# Side-chain swaps in an antibody Fv against a WGR domain-containing protein

The target is a WGR domain-containing protein from Burkholderiales.

Target sequence: MKTNREQPFAVGKYLVSPLSRRIDAGGFAASVSIRSGRGTGTHDRVFRFAASFDTREGALRHAAEQGREWAQRALLA

Starting Fv, numbered sequentially along each chain: VH: QVQLVQSGAEVKKPGASVKVSCKAFGYTFTDYYMHWVRQAPGQGLEWVGWILIKSDMLNYAQKFQGRVTMTRDTSISTAYMELSRLRSDDTAVYYCARAEGGIRAMDIWGQGTMVTVSS VL: DIQMTQSPSSVSASVGDRVTIACRASESVSNKLNWYQQRPGKAPQLLIYAASNLQSGVPSRFSGSGSGTDFTLTINSLQPEDFATYYCQQVDIGIFTFGGGTKLEIK

Computed backbone of the complex, before any changes:
């Protein structure tokens, strides 16, 4: 049983949360939650990835890498 | 010359699916996001979603979750949008539009693809 | 999600007039607001990005202003080719929301 997961992390005003789920065909899907704002102005979006991954750790690492890159570019905009 | 060229008009029956293509010319396809925006006859613009070409990261408007699929083929610089379980209120012109960074403006638009859903 | 309200929904004006179109967001979007022009039968074209930046090739009679929740597009000295529908668009956390549009009819 593998229970290790990438922890949520901040990039400026964004909280980036890598996610994975097991898929029926075998392997893992990845997604990343991007949250910003406070109180009733909080916005949360889940971005998905089309690729599948052999391991949960691989899915989480990909989500973390892509989520960080997205958030960094969004702050520079 | 930078441009986006879309596939031709489609006529579909309710319950069918449609797949619209958008071929990019004159720029590095993988450096940009591709958006899909639709416009029903006489109506305003409605954002459908985006795909980050480089990483295949996706974001669909809530209204289209479960019915839309956005893909791309980097070998031919082409993006696709497929909409399933069509109904008459899906009749619209569908545009592709590129953007630098996923939160920036849509600076280049395709010519649009008319999709008509009628029985 | 953030709601975008454009006003007026339509306006008639004469060549040479100054026209102002308003866009209001339901919550602050900072300066992350774009304006597009759509002429009849054509794809939209980007006019202004980040509230006030004129896209390359857009005539200087177009300007944008505002920040936070209240934004305006101004057309100085209206020309016949400005007959079109204008859309504002907010961008926040990867979501793109268009306003309802303002149709500009030239008398």
């Amino acid at each position: 049983m593998k229970t290790n997961r990438e922890q949520p992390f901040a990039v400026g005003k964004y909280l980036v949360s890598p996610l994975s789920r097991r898929i029926d065909a075998g392997g893992f899907a990845a997604s990343v939650s991007i949250r910003s704002g406070r109180g009733t102005g909080t916005h949360d979006r889940v971005f998905r990835f089309a690729a599948s991954f052999d391991t949960r750790e691989g899915a989480l690492r990909h989500a973390a890498e892509q989520g960080r890159e997205w958030a960094q570019r969004a702050l520079l905009a | 010359q930078v441009q986006l060229v879309q596939s031709g008009a489609e006529v579909k029956k309710p319950g069918a699916s449609v797949k619209v293509s958008c071929k990019a010319f004159g720029y590095t396809f993988t450096d940009y996001y591709m958006h899909w925006v639709r416009q029903a006859p006489g109506q305003g613009l409605e954002w459908v979603g985006w795909i980050l070409i480089k990483s295949d990261m996706l974001n669909y408007a809530q209204k289209f979750q479960g019915r839309v699929t956005m893909t791309r083929d980097t070998s031919i610089s082409t993006a696709y949008m497929e909409l399933s379980r069509l109904r008459s209120d899906d009749t619209a012109v569908y545009y592709c539009a590129r953007a630098e960074g996923g939160i920036r403006a849509m600076d280049i638009w395709g010519q649009g693809t008319m999709v008509t859903v009628s029985s | 999600d953030i709601q975008m309200t454009q006003s007026p929904s339509s306006v008639s004006a004469s060549v040479g007039d100054r026209v102002t179109i308003a866009c209001r967001a339901s919550e602050s979007v900072s300066n992350k607001l774009n304006w597009y022009q759509q002429r009849p039968g054509k794809a939209p074209q980007l006019l202004i990005y980040a509230a006030s930046n004129l896209q390359s090739g857009v005539p200087s009679r177009f300007s944008g202003s505002g920040s936070g929740t209240d934004f305006t597009l101004t057309i100085n000295s209206l020309q016949p080719e400005d007959f079109a529908t204008y859309y504002c668009q907010q961008v926040d956390i990867g979501i793109f929301t268009f306003g309802g549009g303002t149709k500009l009819e030239i008398k």

All structures and binding changes here are computed predictions, not measurements.

## Light-chain p.Lys32Leu

Q: Light-chain Lys32 sits near target Lys13, another positive charge. What happens with a neutral leucine?

A: The swap is computed to be strongly unfavorable, so the starting design remains the baseline. No reliable pose emerges, and the contacts do not explain why removing an apparent repulsion hurts.

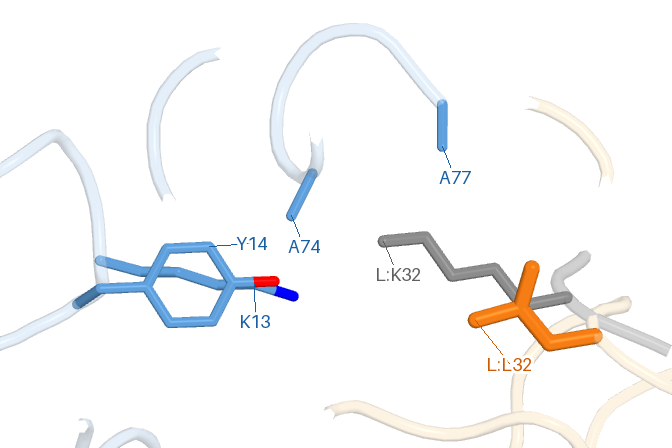
Light-chain p.Lys32Leu, old side chain gray and new orange, with target Lys13 and Tyr14 in blue. Each close-up shows one of several predicted models, with close polar atoms joined by dashes; a bond that most other predictions lack is treated as absent in the text.

## Heavy-chain p.Ser55Tyr and light-chain p.Glu27Asn

Q: Heavy-chain Ser55 rests against and hydrogen-bonds to target Gln66, while light-chain Glu27 hydrogen-bonds to target His43. How do tyrosine and asparagine compare?

A: Together they are computed to be very unfavorable, and the Fv cannot be placed with confidence. Either swap could disturb a hydrogen bond.

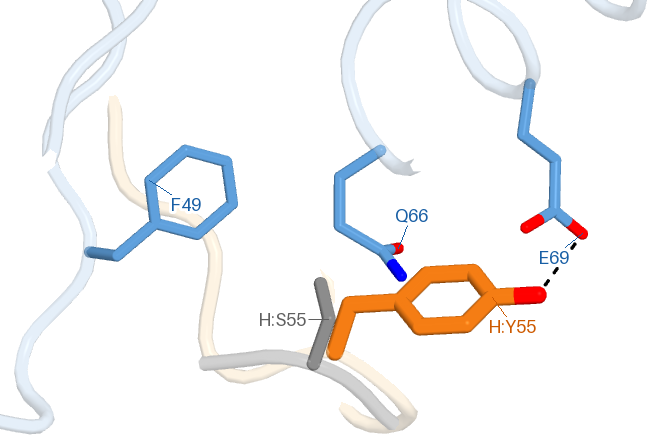
Heavy-chain p.Ser55Tyr with target Phe49, Gln66 and Glu69.

## Heavy-chain p.Asn59His and light-chain p.Glu27Leu

Q: Heavy-chain Asn59 lies against target Phe47. What if it becomes histidine while light-chain Glu27, the partner of target His43, becomes leucine?

A: This design is computed to be unfavorable, with an uncertain pose. Leucine's side chain cannot hydrogen-bond, though either swap may be responsible.

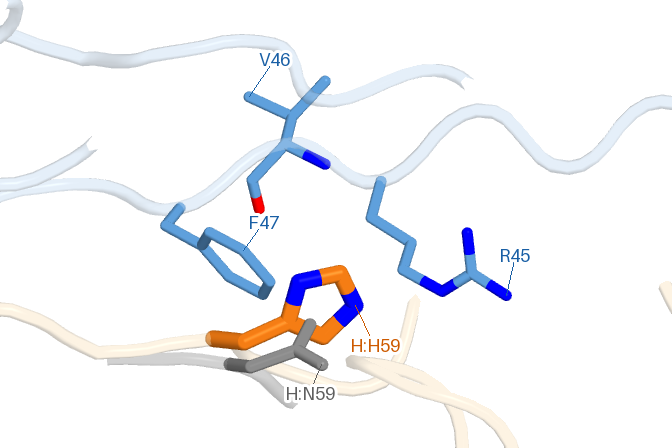
Heavy-chain p.Asn59His with target Arg45, Val46 and Phe47.

## Heavy-chain p.Tyr33Arg and light-chain p.Asp92Asn

Q: Heavy-chain Tyr33 leans on and hydrogen-bonds to target Trp70, and light-chain Asp92 grazes target His43. What do arginine and asparagine do here?

A: The pair is computed to be strongly unfavorable and gives no dependable structure. Losing the aromatic ring or making the Fv more positive could matter.

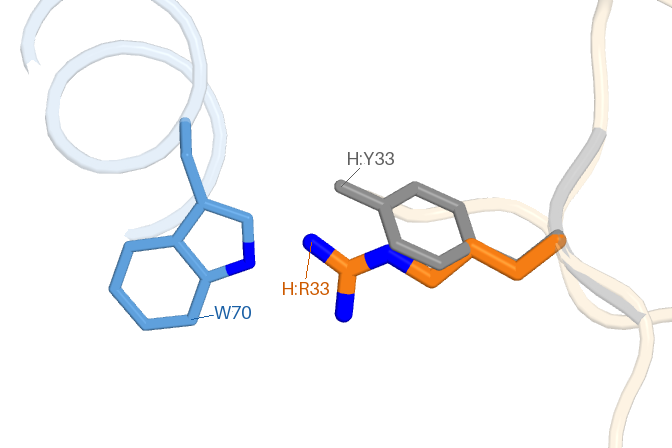
Heavy-chain p.Tyr33Arg, overlaid on the baseline pose beside target Trp70.

## Heavy-chain p.Met57Gln

Q: Heavy-chain Met57 nestles among target Phe47, Phe49 and Trp70. How does glutamine, similar in length, fare?

A: Glutamine is computed to be highly unfavorable, leaving the pose unresolved. This aromatic cluster probably suits a nonpolar thioether better than an amide, which is costly to remove from water.

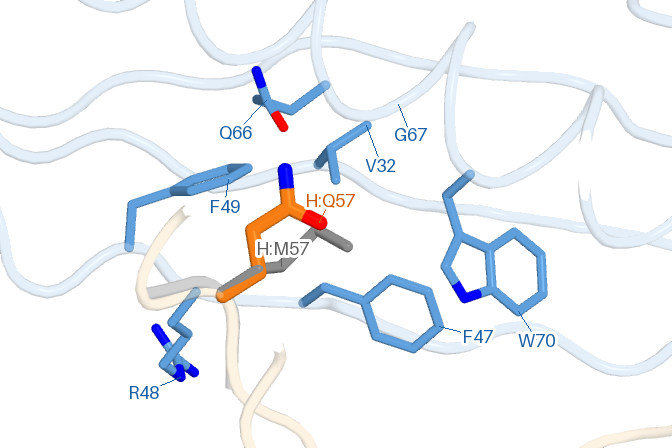
Heavy-chain p.Met57Gln, overlaid on the baseline pose with target Phe47, Phe49 and Trp70.

## Heavy-chain p.Ile103Asn

Q: Heavy-chain Ile103, in CDR-H3, makes no consistent target contact. What changes with asparagine?

A: The swap is computed to be favorable and joins the baseline. Asn103 hydrogen-bonds to target Tyr14 and touches target Trp70 and Ala74, suggesting that a small amide suits this partly polar spot. Elsewhere, the heavy-chain Glu100 backbone bonds to target Arg73 and light-chain Asp92 to target His43, while heavy-chain Tyr33 loses its hydrogen bond.

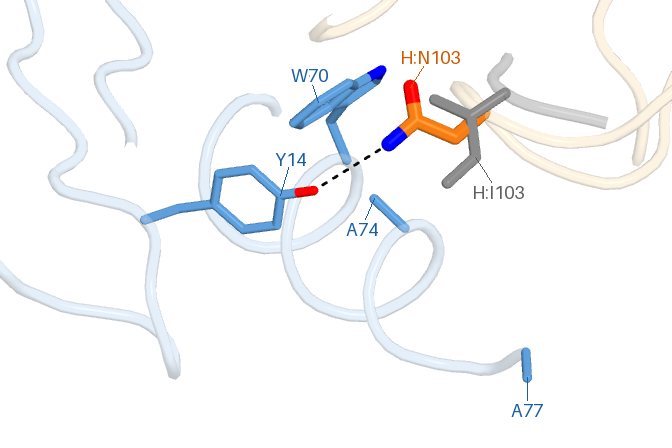
Heavy-chain p.Ile103Asn with target Tyr14, Trp70 and Ala74.

## Heavy-chain p.Asn103Pro

Q: Heavy-chain Asn103 now contacts target Tyr14, Trp70 and Ala74. What does proline do in its place?

A: Proline is computed to be unfavorable, so asparagine stays. The new residue only brushes target Ala77, and heavy-chain Glu100 loses its bond to target Arg73, perhaps because the loop shifts.

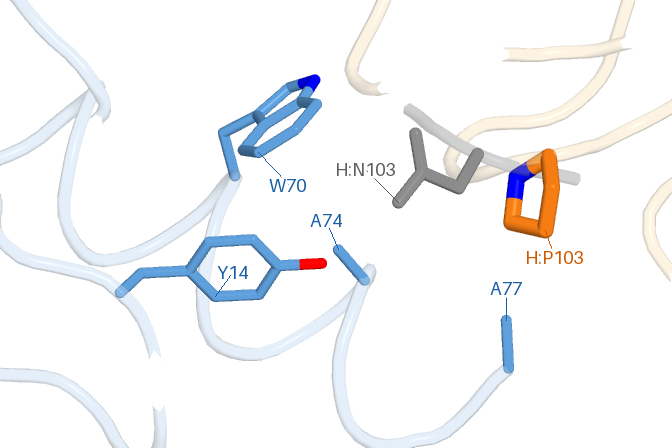
Heavy-chain p.Asn103Pro with target Tyr14, Trp70, Ala74 and Ala77.

## Heavy-chain p.Arg104Thr and light-chain p.Gly94Phe

Q: Heavy-chain Arg104 rests on target Ala77, and light-chain Gly94 skims target Trp70. How do threonine and phenylalanine fare?

A: The combination is computed to be very unfavorable, with no trustworthy pose. Phenylalanine may crowd CDR-L3, or the long cationic arginine may be missed.

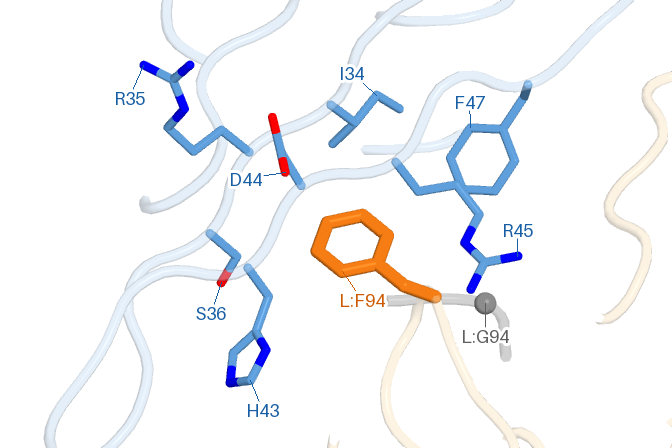
Light-chain p.Gly94Phe with target Ile34, Arg45 and Phe47.

## Light-chain p.Ile93Gly

Q: Light-chain Ile93 lies against target Ile34, Ser36, His43, Arg45 and Trp70. What follows from a swap to glycine?

A: Removing the side chain is computed to be unfavorable. Gly93 only grazes target Tyr14, Arg45 and Trp70, probably leaving the site underfilled. Light-chain Asp92 trades its bond to target His43 for a salt bridge with target Lys13, and heavy-chain Asn103 loses its hydrogen bond.

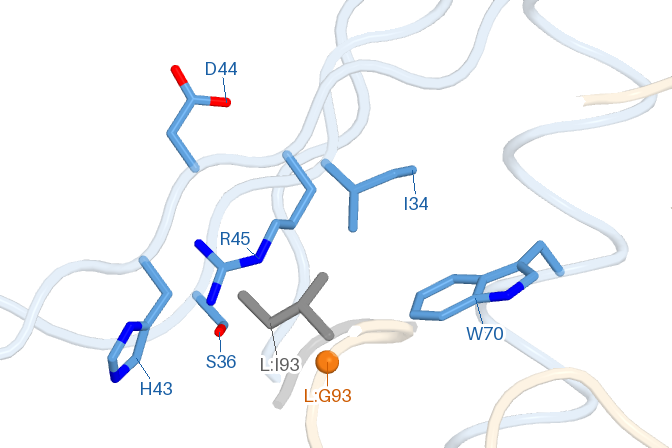
Light-chain p.Ile93Gly with target Ile34, Ser36, His43, Arg45 and Trp70.

## Heavy-chain p.Arg104Lys

Q: Heavy-chain Arg104 contacts target Ala77. What difference does lysine make?

A: The change is computed to be roughly neutral, and the baseline keeps arginine. Lysine, also long and positive, preserves the contact.

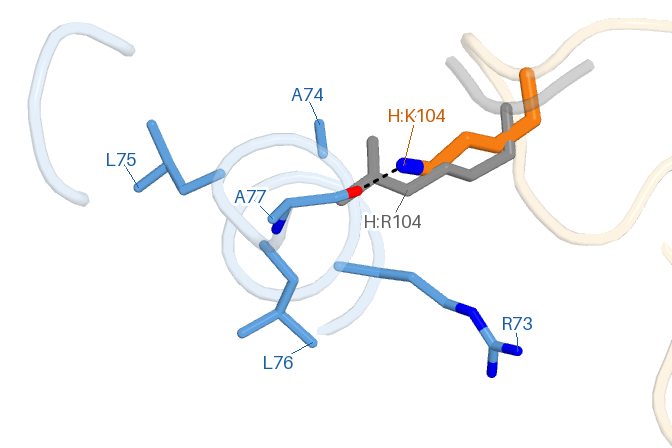
Heavy-chain p.Arg104Lys with target Arg73 through Ala77.

## Heavy-chain p.Gly102Trp

Q: Heavy-chain Gly102 just reaches target Trp70. What happens when it becomes tryptophan?

A: This design is computed to be strongly unfavorable, and its pose is uncertain. The indole may be too large for the space beside the target helix.

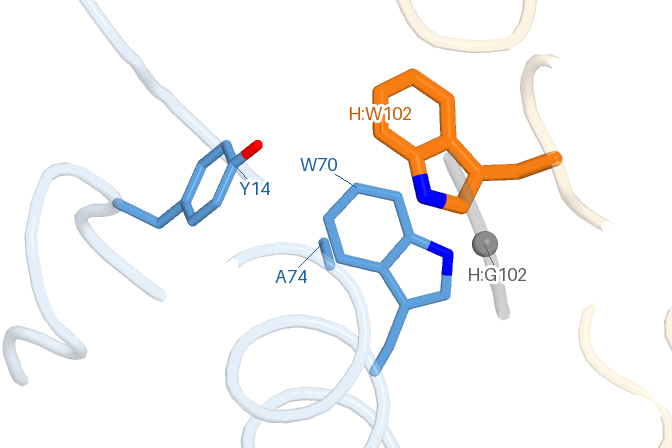
Heavy-chain p.Gly102Trp with target Tyr14, Trp70 and Ala74.

## Heavy-chain p.Arg104Tyr

Q: How does tyrosine compare with heavy-chain Arg104 against target Ala77?

A: Tyrosine is computed to be highly unfavorable, without a credible pose. Since lysine is tolerated, positive charge or flexibility probably matters here.

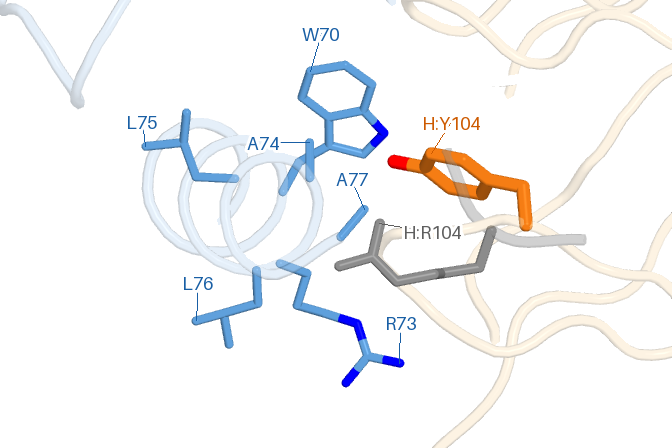
Heavy-chain p.Arg104Tyr with target Trp70, Arg73 and Ala77.

## Heavy-chain p.Gly102Pro

Q: Heavy-chain Gly102 still makes only glancing contact with target Trp70. What does proline do here?

A: Proline is computed to be strongly favorable and enters the baseline. It fits against target Trp70, Arg73 and Ala74, and its compact ring probably fills space while stiffening the loop. The gain comes even though heavy-chain Tyr33 stops packing against target Trp70, and heavy-chain Asn103 loses its bond to target Tyr14 and its packing against target Ala74.

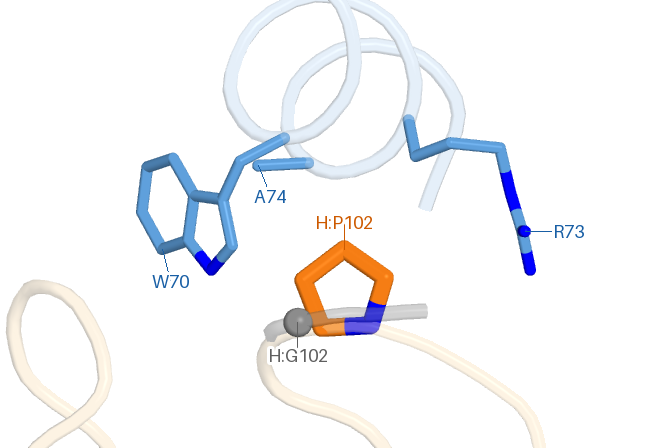
Heavy-chain p.Gly102Pro with target Trp70, Arg73 and Ala74.

## Heavy-chain p.Leu52Asn and light-chain p.Ile93Asp

Q: Heavy-chain Leu52 brushes target Gln66, while light-chain Ile93 sits against target Ile34, Ser36, Arg45 and Trp70. What if they become asparagine and aspartate?

A: The pair is computed to be favorable, and both swaps join the baseline. Light-chain Asp93 hydrogen-bonds to target Tyr14, Ser36 and His43, makes a backbone hydrogen bond to target Arg45, and lies against target Tyr14 and Trp70. Heavy-chain Asn52 only skims target Glu69. A carboxylate plausibly suits that cluster of polar groups, but neither swap is tested alone.

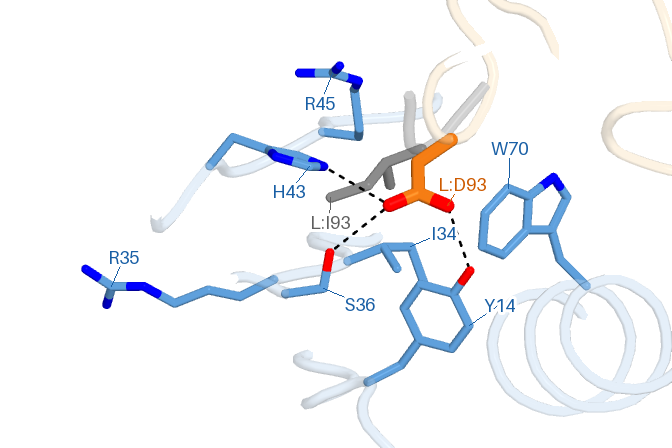
Light-chain p.Ile93Asp with target Tyr14, Ser36, His43 and Arg45.

## Heavy-chain p.Pro102Ile and light-chain p.Asp93Asn

Q: Heavy-chain Pro102 meets target Trp70, Arg73 and Ala74, and light-chain Asp93 bonds to target Tyr14, Ser36, His43 and Arg45. How do isoleucine and asparagine compare?

A: They are computed to be very unfavorable together, with no reliable pose. Isoleucine lacks proline's backbone constraint and asparagine lacks aspartate's charge, so either loss could contribute.

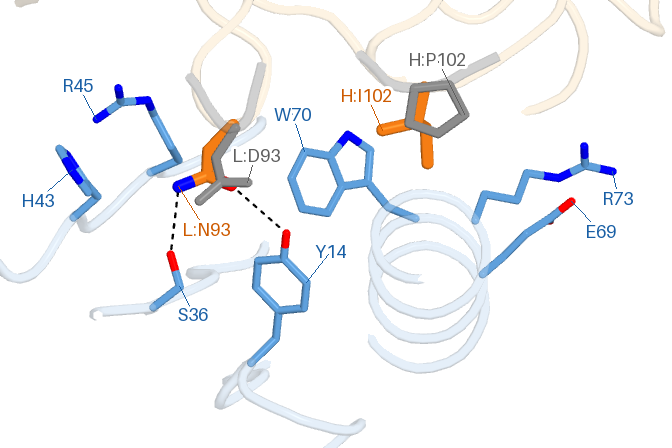
Light-chain p.Asp93Asn and heavy-chain p.Pro102Ile with target Tyr14, Ser36, His43, Trp70 and Arg73.

## Heavy-chain p.Pro102Tyr

Q: What happens when tyrosine replaces heavy-chain Pro102 against target Trp70, Arg73 and Ala74?

A: The swap is computed to be strongly unfavorable, so proline stays. Tyrosine keeps only the target Trp70 contact. Hydrogen bonds to target Ser36, Gln66 and Arg73 disappear while CDR-H2 gains other contacts, suggesting that the bulky ring shifts the Fv.

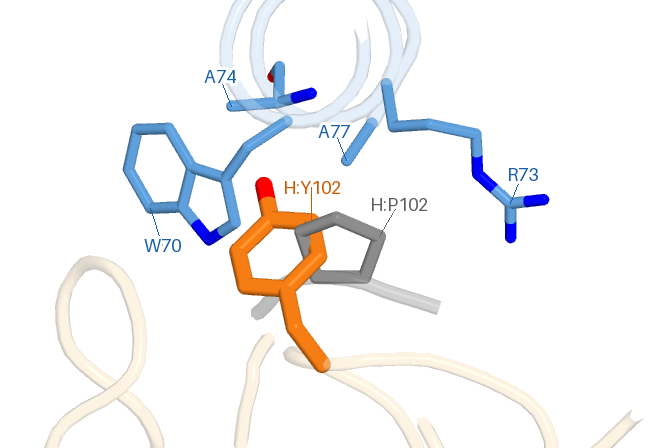
Heavy-chain p.Pro102Tyr with target Trp70, Arg73 and Ala74.

## The resulting design

The best design carries heavy-chain p.Leu52Asn, p.Gly102Pro and p.Ile103Asn with light-chain p.Ile93Asp. It is computed to be far more favorable than the start, with a confidently predicted interface.

Final Fv: VH: QVQLVQSGAEVKKPGASVKVSCKAFGYTFTDYYMHWVRQAPGQGLEWVGWINIKSDMLNYAQKFQGRVTMTRDTSISTAYMELSRLRSDDTAVYYCARAEGPNRAMDIWGQGTMVTVSS VL: DIQMTQSPSSVSASVGDRVTIACRASESVSNKLNWYQQRPGKAPQLLIYAASNLQSGVPSRFSGSGSGTDFTLTINSLQPEDFATYYCQQVDDGIFTFGGGTKLEIK

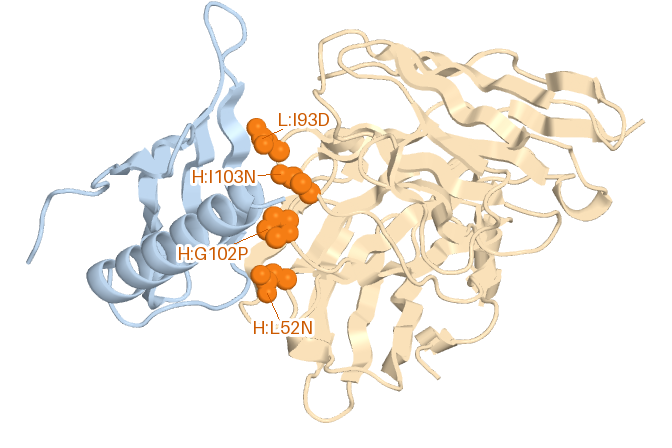
The final complex, target pale blue and binder pale orange, with side chains that differ from the start as orange spheres.

## What this target wants

The predictions favor nonpolar packing against target Phe47, Phe49 and Trp70. Heavy-chain Met57 reaches all of these, and heavy-chain Trp50 and Asn59 also cover target Phe47. Nearby, heavy-chain Asp56 and Leu58 pair backbone to backbone with target Ala50 and Arg48, and the small heavy-chain Ser55 bonds to target Gln66.

Along the target helix, they favor proline at heavy-chain 102 and a long positive side chain at 104. Asparagine is the preferred residue tried at heavy-chain 103, although its initial hydrogen bond does not persist.

In CDR-L3, the favored design places light-chain Asp93 among target Tyr14, Ser36 and His43, a choice tested only alongside heavy-chain Asn52. Target Arg45 forms a salt bridge with light-chain Asp92 and touches light-chain Ile95.

The predictions argue against large aromatics at heavy-chain 102 or 104, proline at heavy-chain 103, glutamine at heavy-chain 57, glycine at light-chain 93 and leucine at light-chain 32.